The target is the HTH-type transcriptional repressor Sco4008 C-terminal domain-containing protein from Streptomyces.

Target sequence: MPGYAGRVHDCFTDHPERFRLMSWGQLELGAGGSLPDDTFRESVTRKIEQIRDAQKAGHLDAHWAPVDILVLIHQIATAWAAQPDLLPPHGEGRATFLAARRAAIVAAVERLFPATTN

Starting minibinder sequence: MSVREFLRKLMKYADSEDQRKFAEIVYELLRKMFAEEINADEVKREIKANARKYGISEKFLRHVYRLMPVLLLF

The two are predicted to dock like this:
Amino acid sequence: MPGYAGRVHDCFTDHPERFRLMSWGQLELGAGGSLPDDTFRESVTRKIEQIRDAQKAGHLDAHWAPVDILVLIHQIATAWAAQPDLLPPHGEGRATFLAARRAAIVAAVERLFPATTN
Amino acid sequence: MSVREFLRKLMKYADSEDQRKFAEIVYELLRKMFAEEINADEVKREIKANARKYGISEKFLRHVYRLMPVLLLF
């Protein structure tokens, strides 16, 4: 899970416009009420089952509900993509700043959702 | 999820030729975005323009919005 969080951070800080595209869609949905979407629900359910399977296999802490892990990891991993005004200007220490933020995200996820020790 | 799987899932909701044409256009825009031929701001602009052009209802557009995080995040 920490590696996944780091990759999500990288994806959206390397491509901040993709985070804006996703965010635009979410804002449009929030105004309109929810409709059943078996395709979307299927995809979310599949990710939840992957998390549950990792918990059952002892590779991920089983204390958390899988849905809580899913939501929290994505919020943590996208924290800096959501705050573009707090980032250094492009090219002026930006890569170093983002690497430090990445390390903090990875560390936070490791502490919240550790691999199960036996 | 692949962009091809995004198209396949979106097509399940298409009830008209205009909706199918629009879905193919969205697929091509996303394919170009991941190939780094256009950026996501252009994708957003083109989705909005083509939704107007083909008279795409808000109901159909909501499927695009719901699938977007599956494609981009998962």
């Amino acid at each position: 899970m920490p590696g996944y969080a780091g990759r999500v951070h990288d994806c959206f800080t390397d491509h901040p416009e993709r985070f804006r595209l996703m965010s635009w869609g979410q804002l449009e949905l929030g105004a309109g009420g929810s409709l059943p979407d078996d395709t979307f629900r299927e995809s979310v359910t599949r990710k939840i089952e992957q998390i549950r399977d990792a918990q059952k296999a002892g590779h991920l802490d089983a204390h958390w509900a899988p849905v809580d892990i899913l939501v929290l990891i994505h919020q943590i991993a996208t924290a800096w993509a959501a705050q573009p005004d707090l980032l250094p200007p492009h090219g002026e220490g930006r890569a170093t700043f983002l690497a430090a933020r990445r390390a903090a995200i990875v560390a936070a996820v490791e502490r919240l959702f550790p691999a199960t020790t036996n | 999820m692949s962009v091809r799987e995004f198209l396949r899932k979106l097509m399940k909701y298409a009830d008209s030729e205009d909706q199918r044409k629009f879905a193919e256009i969205v697929y091509e825009l996303l394919r170009k975005m991941f190939a780094e031929e256009i950026n996501a701001d252009e994708v957003k602009r083109e989705i909005k323009a083509n939704a107007r052009k083909y008279g795409i209802s808000e109901k159909f557009l909501r499927h695009v919005y719901r699938l977007m995080p599956v494609l981009l995040l998962f």

All structures and effects on binding described here are computational predictions, not measurements.

Does changing the binder's K to M at position 44 weaken binding?

Result: No, predicted binding matches that of the template, the best design so far, so the change is dropped. From binder helix 3, both side chains rest against the target's W24, suggesting that this contact needs a hydrocarbon stretch more than a charge.

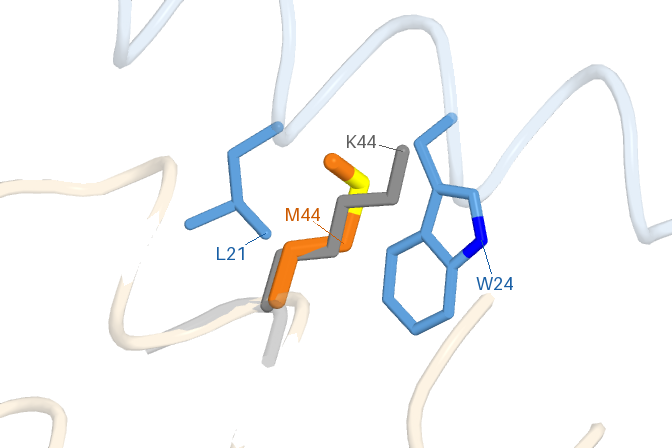
K to M at position 44 near the target's L21 and W24, with the old side chain gray, the new one orange and target residues blue. Only one of the repeated predictions is pictured each time, with dashes for its possible hydrogen bonds; a bond that most other predictions lack is treated as absent in the text.

Before V to I at position 70 goes on an order sheet, does it hurt binding?

Result: No, it is predicted to be essentially neutral, and valine stays. Either residue in binder helix 4 meets the target's F40 and S43, so the extra carbon finds no new partner.

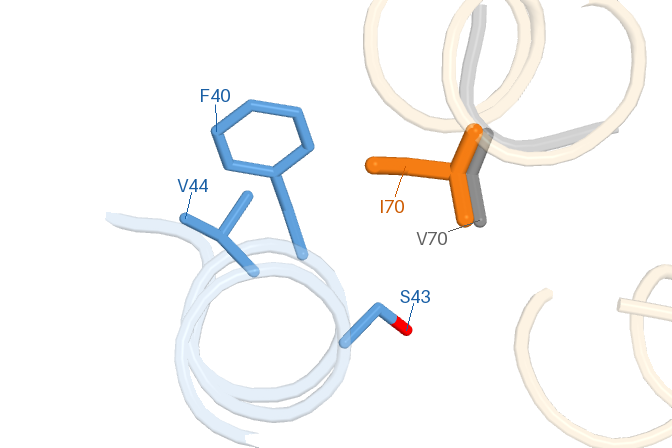
V to I at position 70, with the target's F40, S43 and V44.

Would the variant with K to E at position 9 bind better or worse than the template?

Result: Better, by prediction, and it becomes the template. In binder helix 1, lysine touches the target's T39 and hydrogen-bonds to S43. Glutamate keeps the T39 contact and moves the hydrogen bond there, while the binder's P69 and F74 gain contact with the target's F40. A carboxylate is a good acceptor for a threonine hydroxyl, which may help seat the binder.

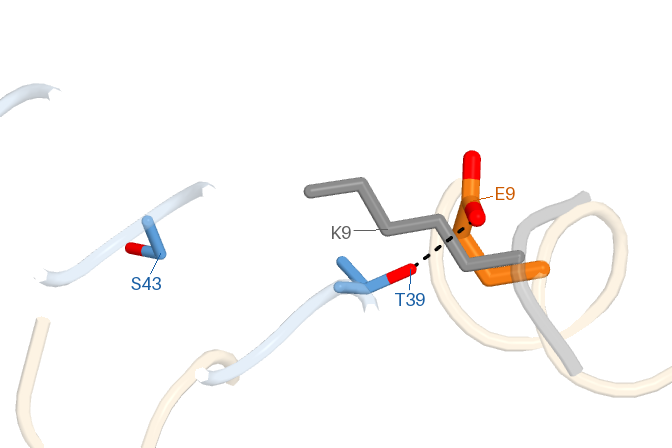
K to E at position 9, with the target's T39 and S43.

Does E to D at position 58 improve complementarity with the target?

Result: No, modelled binding is about the same, and the template stands. The glutamate in binder helix 4 lies near the target's similarly charged E28, whereas the shorter aspartate has no lasting contact. Any repulsion relieved is apparently minor.

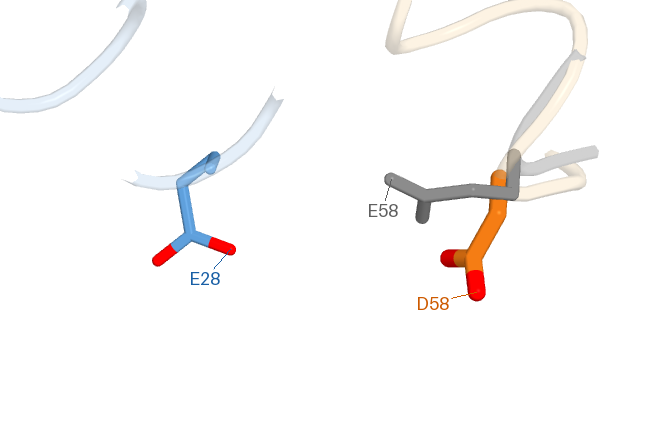
E to D at position 58, with the target's E28.

What is the verdict on L to N at position 73?

Result: Strongly unfavourable, with far weaker predicted binding, so leucine stays. In the binder's tail, leucine nestles against the target's V8, F12, M22 and H74. Asparagine gains a hydrogen bond to H74 but loses V8 and F12. One polar bond seems poor compensation for leaving a greasy pocket partly empty.

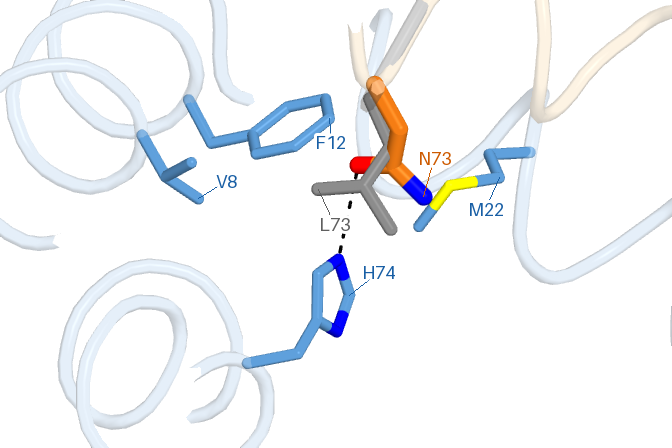
L to N at position 73, with the target's V8, F12, M22 and H74.

Does K to L at position 48 weaken binding?

Result: No, computed binding looks unaffected, and the change is not kept. Leucine in binder helix 3 lies against the target's W24 as lysine does, so a nonpolar replacement appears to offer nothing extra.

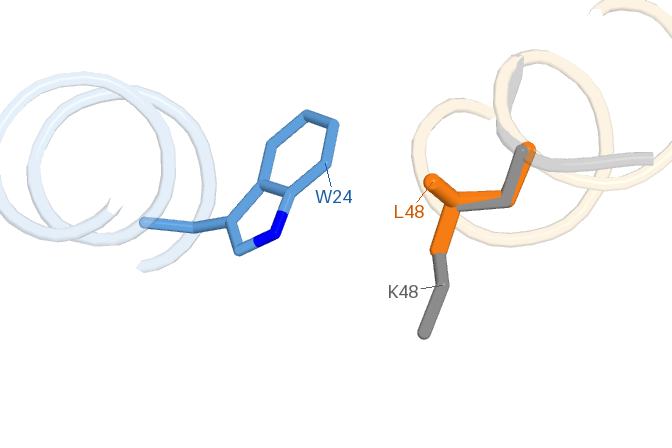
K to L at position 48, with the target's W24.

Would ordering L to F at position 73 mean giving up some binding?

Result: Yes, predicted binding suffers, and leucine again stays. Phenylalanine keeps the tail's contacts with the target's V8, F12, M22 and H74 and also reaches T78, so the contacts alone do not explain the loss. Together with the milder penalty than for asparagine, this suggests that the pocket favours nonpolar residues but is particular about shape.

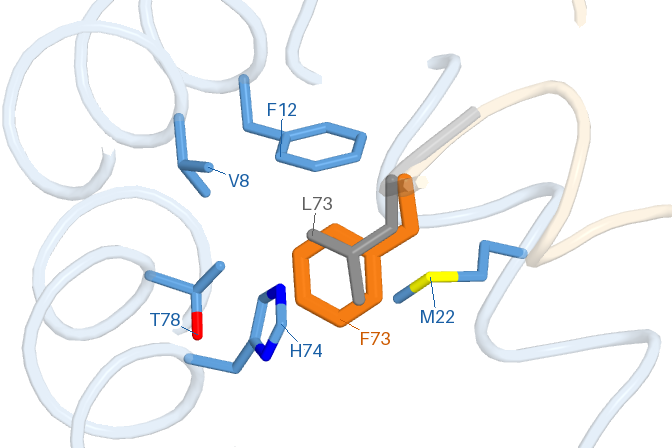
L to F at position 73, with the target's V8, F12, M22, H74 and T78.

Would the variant with R to W at position 66 bind better or worse than the template?

Result: Better in the prediction, and it becomes the template, keeping E9. Arginine in binder helix 4 touches the target's L29, L35 and F40 and forms a salt bridge with D38, but sits near the positive R41. Tryptophan gives up both charge interactions and adds contacts with P36 and D37, while the binder's H63 gains a hydrogen bond to D37. A broad, uncharged ring probably suits this largely nonpolar patch.

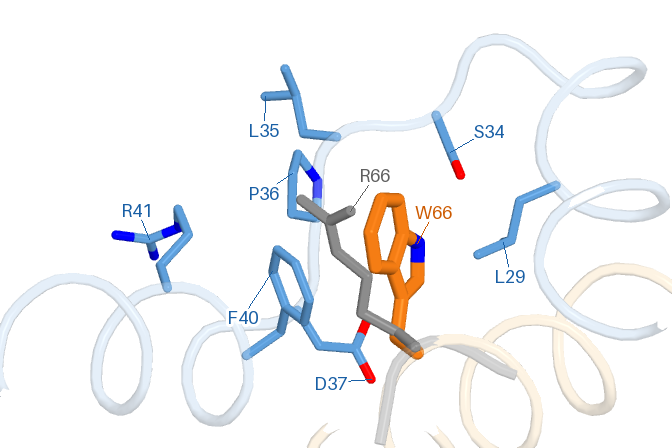
R to W at position 66, with the target's L29, S34, L35, P36, D37, F40 and R41.

Does L to N at position 67 make a better match for the target?

Result: No, modelled binding worsens, and the change is dropped. Both residues in binder helix 4 touch the target's T39, and asparagine adds a hydrogen bond to D37. However, the binder's V70 loses the target's T39 and its F74 loses F40. The new bond may not repay the looser packing and the cost of stripping water from an amide.

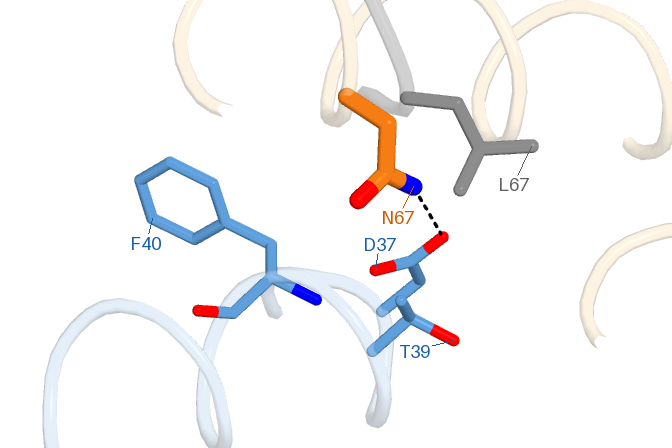
L to N at position 67, with the target's D37, T39 and F40.

What is the verdict on F to P at position 74?

Result: Favourable, as predicted binding improves, and P74 joins E9 and W66 in the template. Phenylalanine at the binder's C-terminus touches the target's F40, V44, K47 and H74. Proline instead meets the target's V8 and C11, and its backbone hydrogen-bonds to K47. Farther away, the binder's Y13 gains a hydrogen bond to the target's D37. The compact, rigid ring may hold the tail in a more suitable position.

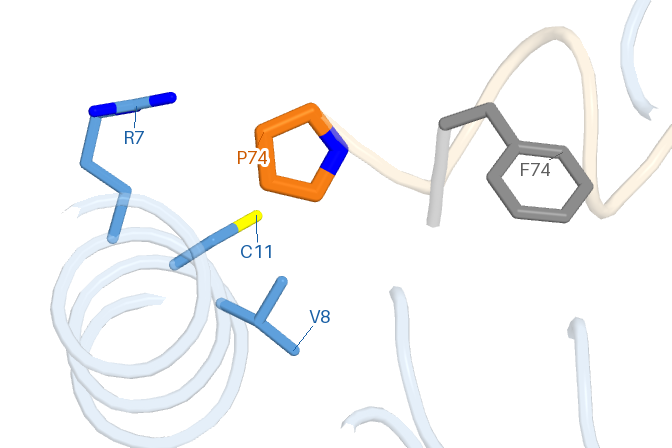
F to P at position 74, with the old binder laid onto the new pose and the target's R7, V8 and C11 drawn.

Does Y to L at position 65 weaken binding?

Result: Yes, in the model it does, so tyrosine stays. From binder helix 4, both residues touch the target's W24, G25, E28 and L29, although the binder's Y13 loses the target's D37 in the variant. A flat ring may cover the surface over G25, which has no side chain, better than branched leucine can.

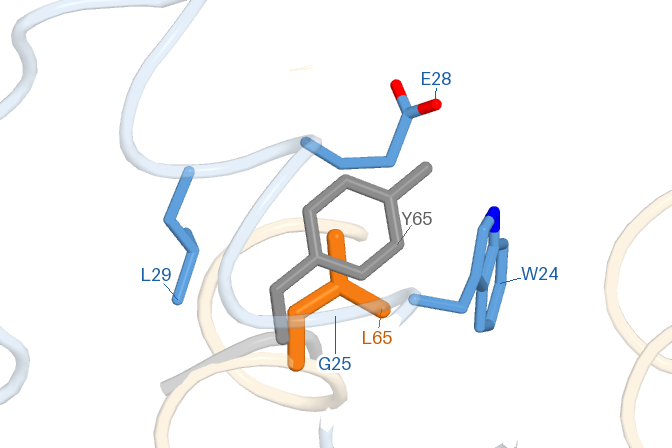
Y to L at position 65, with the target's W24, G25, E28 and L29.

Before M to L at position 33 is ordered, does it look harmful to binding?

Result: No, it is computed to be about neutral, and methionine stays. Methionine in binder helix 2 touches the target's E17, R18 and L21, while leucine keeps only R18. The binder's E36 gains a hydrogen bond to the target's H15, which may offset the loss.

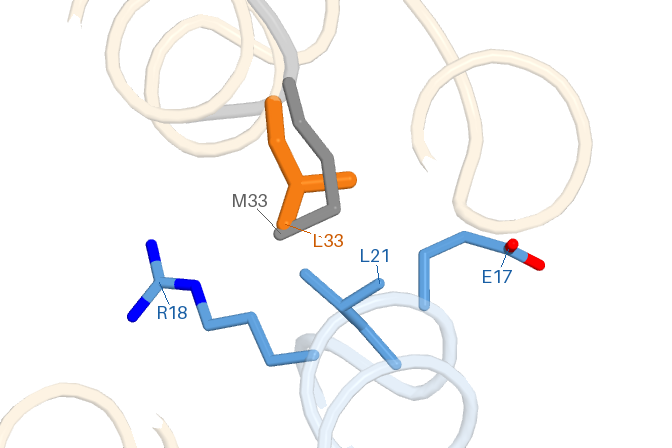
M to L at position 33, with the target's E17, R18 and L21.

Would the variant with P to M at position 69 bind better or worse than the template?

Result: Worse, according to the prediction, so proline stays. Both residues in binder helix 4 contact the target's M22 and F40, so their partners do not explain the decline. Proline's small size or its effect on the backbone may matter.

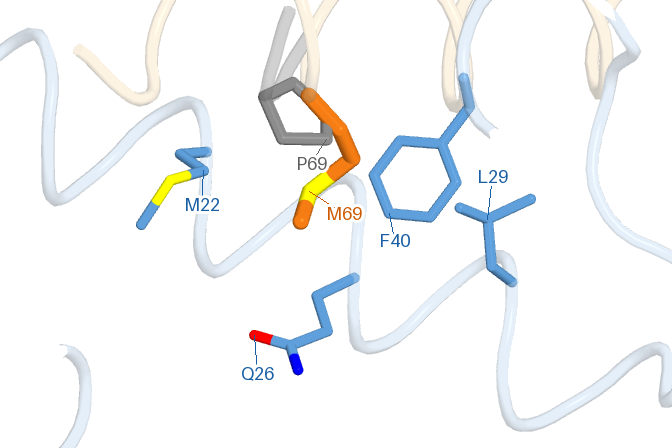
P to M at position 69, with the target's M22, Q26, L29 and F40.

Does L to R at position 72 improve complementarity at the interface?

Result: No, predicted binding worsens greatly, and the change is discarded. Leucine at the end of binder helix 4 lies against the target's R18, L21 and M22. Arginine touches F12 and M22 instead and forms no salt bridge, while the binder's neighbouring L73 loses the target's M22 and H74. An unpaired charge probably disrupts this hydrophobic cluster.

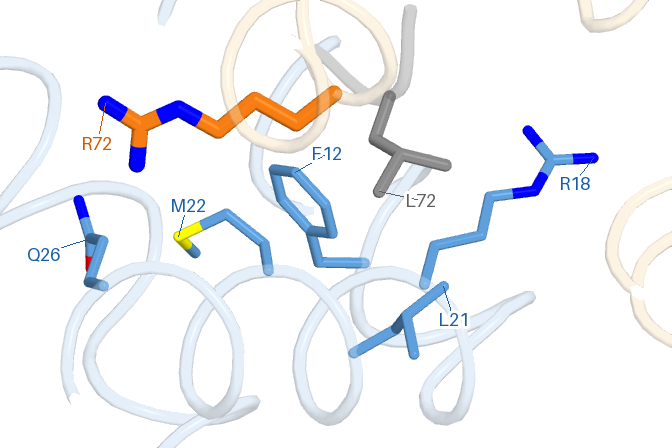
L to R at position 72, with the target's F12, R18, L21, M22 and Q26.

What is the verdict on F to R at position 34?

Result: Unfavourable, with weaker computed binding, so phenylalanine stays. Its ring in binder helix 2 rests against the target's R18, and aromatic rings pair well with arginine. The change replaces that contact with two nearby positive charges, which likely repel.

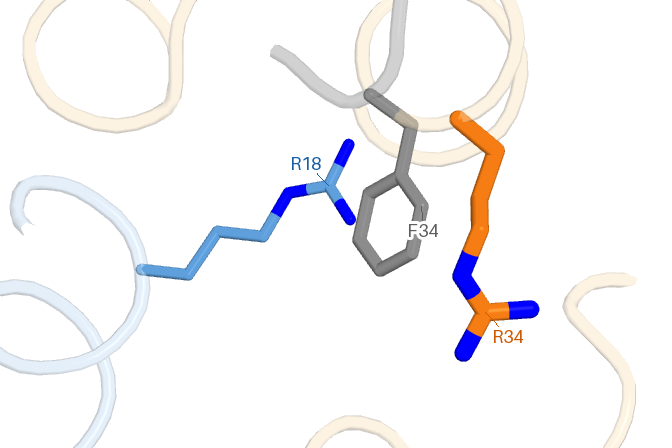
F to R at position 34, with the target's R18.

Does Y to E at position 65 weaken binding?

Result: Yes, the predicted loss is large, and the template stands. Of tyrosine's target partners, glutamate keeps only G25, losing W24, E28 and L29. Reduced nonpolar coverage and a negative charge near the target's E28 could explain why it fares even worse than leucine.

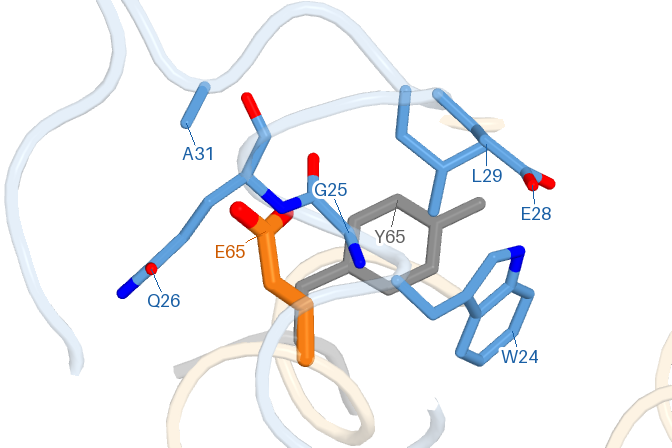
Y to E at position 65, with the target's W24, G25, Q26, E28, L29 and A31.

If K to R at position 48 goes on the order sheet, does binding suffer?

Result: No, it is expected to be essentially neutral, and lysine stays. In the current template, this helix 3 lysine touches the target's W24 and forms a salt bridge with E28. Arginine keeps the bridge but loses W24. Since leucine is also neutral in an earlier template, the position appears tolerant.

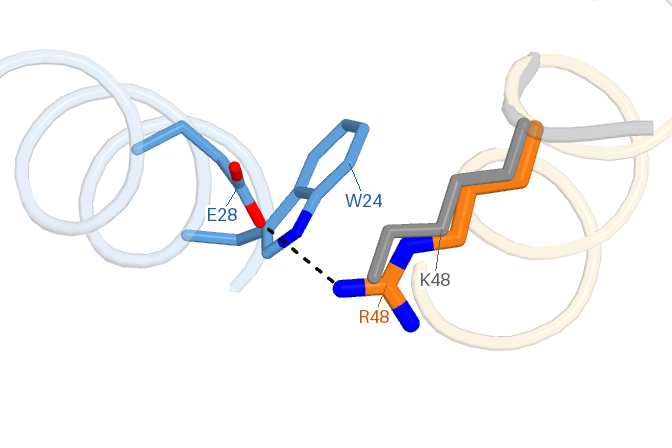
K to R at position 48, with the target's W24 and E28.

The best design overall carries K to E at position 9, R to W at position 66 and F to P at position 74. Its modelled interface is confident, and it is predicted to bind far better than the starting design.

Final sequence: MSVREFLRELMKYADSEDQRKFAEIVYELLRKMFAEEINADEVKREIKANARKYGISEKFLRHVYWLMPVLLLP

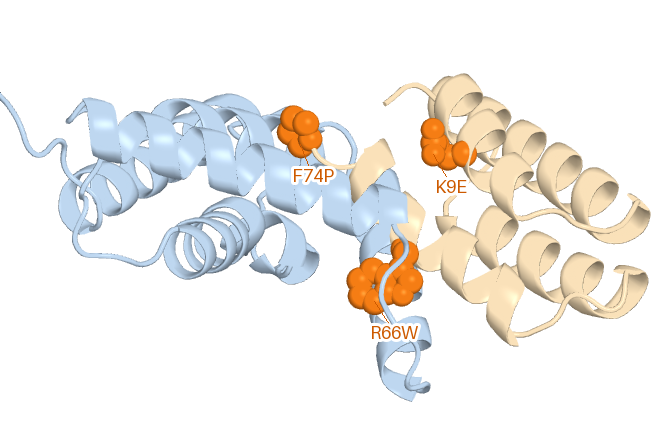
The whole final complex, with the target pale blue, the binder pale orange and side chains that differ from the start as orange spheres.

For this target, the predictions favour a mostly nonpolar face along the binder's helix 4 and tail. They favour leucines at binder positions 72 and 73 against the target's patch around F12, L21 and M22, tyrosine at 65 over the target's W24 to L29, and tryptophan at 66 beside its L29 and F40. Leucine suits binder position 67, and compact prolines suit 69 and 74. Elsewhere, the predictions favour glutamate at binder position 9 to bond with the target's T39, and an aromatic ring at 34 against its R18. Binder positions 33, 44, 48, 58 and 70 tolerate the replacements tried.

The predictions argue against polar or charged residues at binder positions 67, 72 and 73, larger side chains at 69 and 73, and losing the ring at 65. They also disfavour positive charge at 34 and negative charge at 65. On this surface, a new hydrogen bond does not appear to be worth the loss of good nonpolar packing.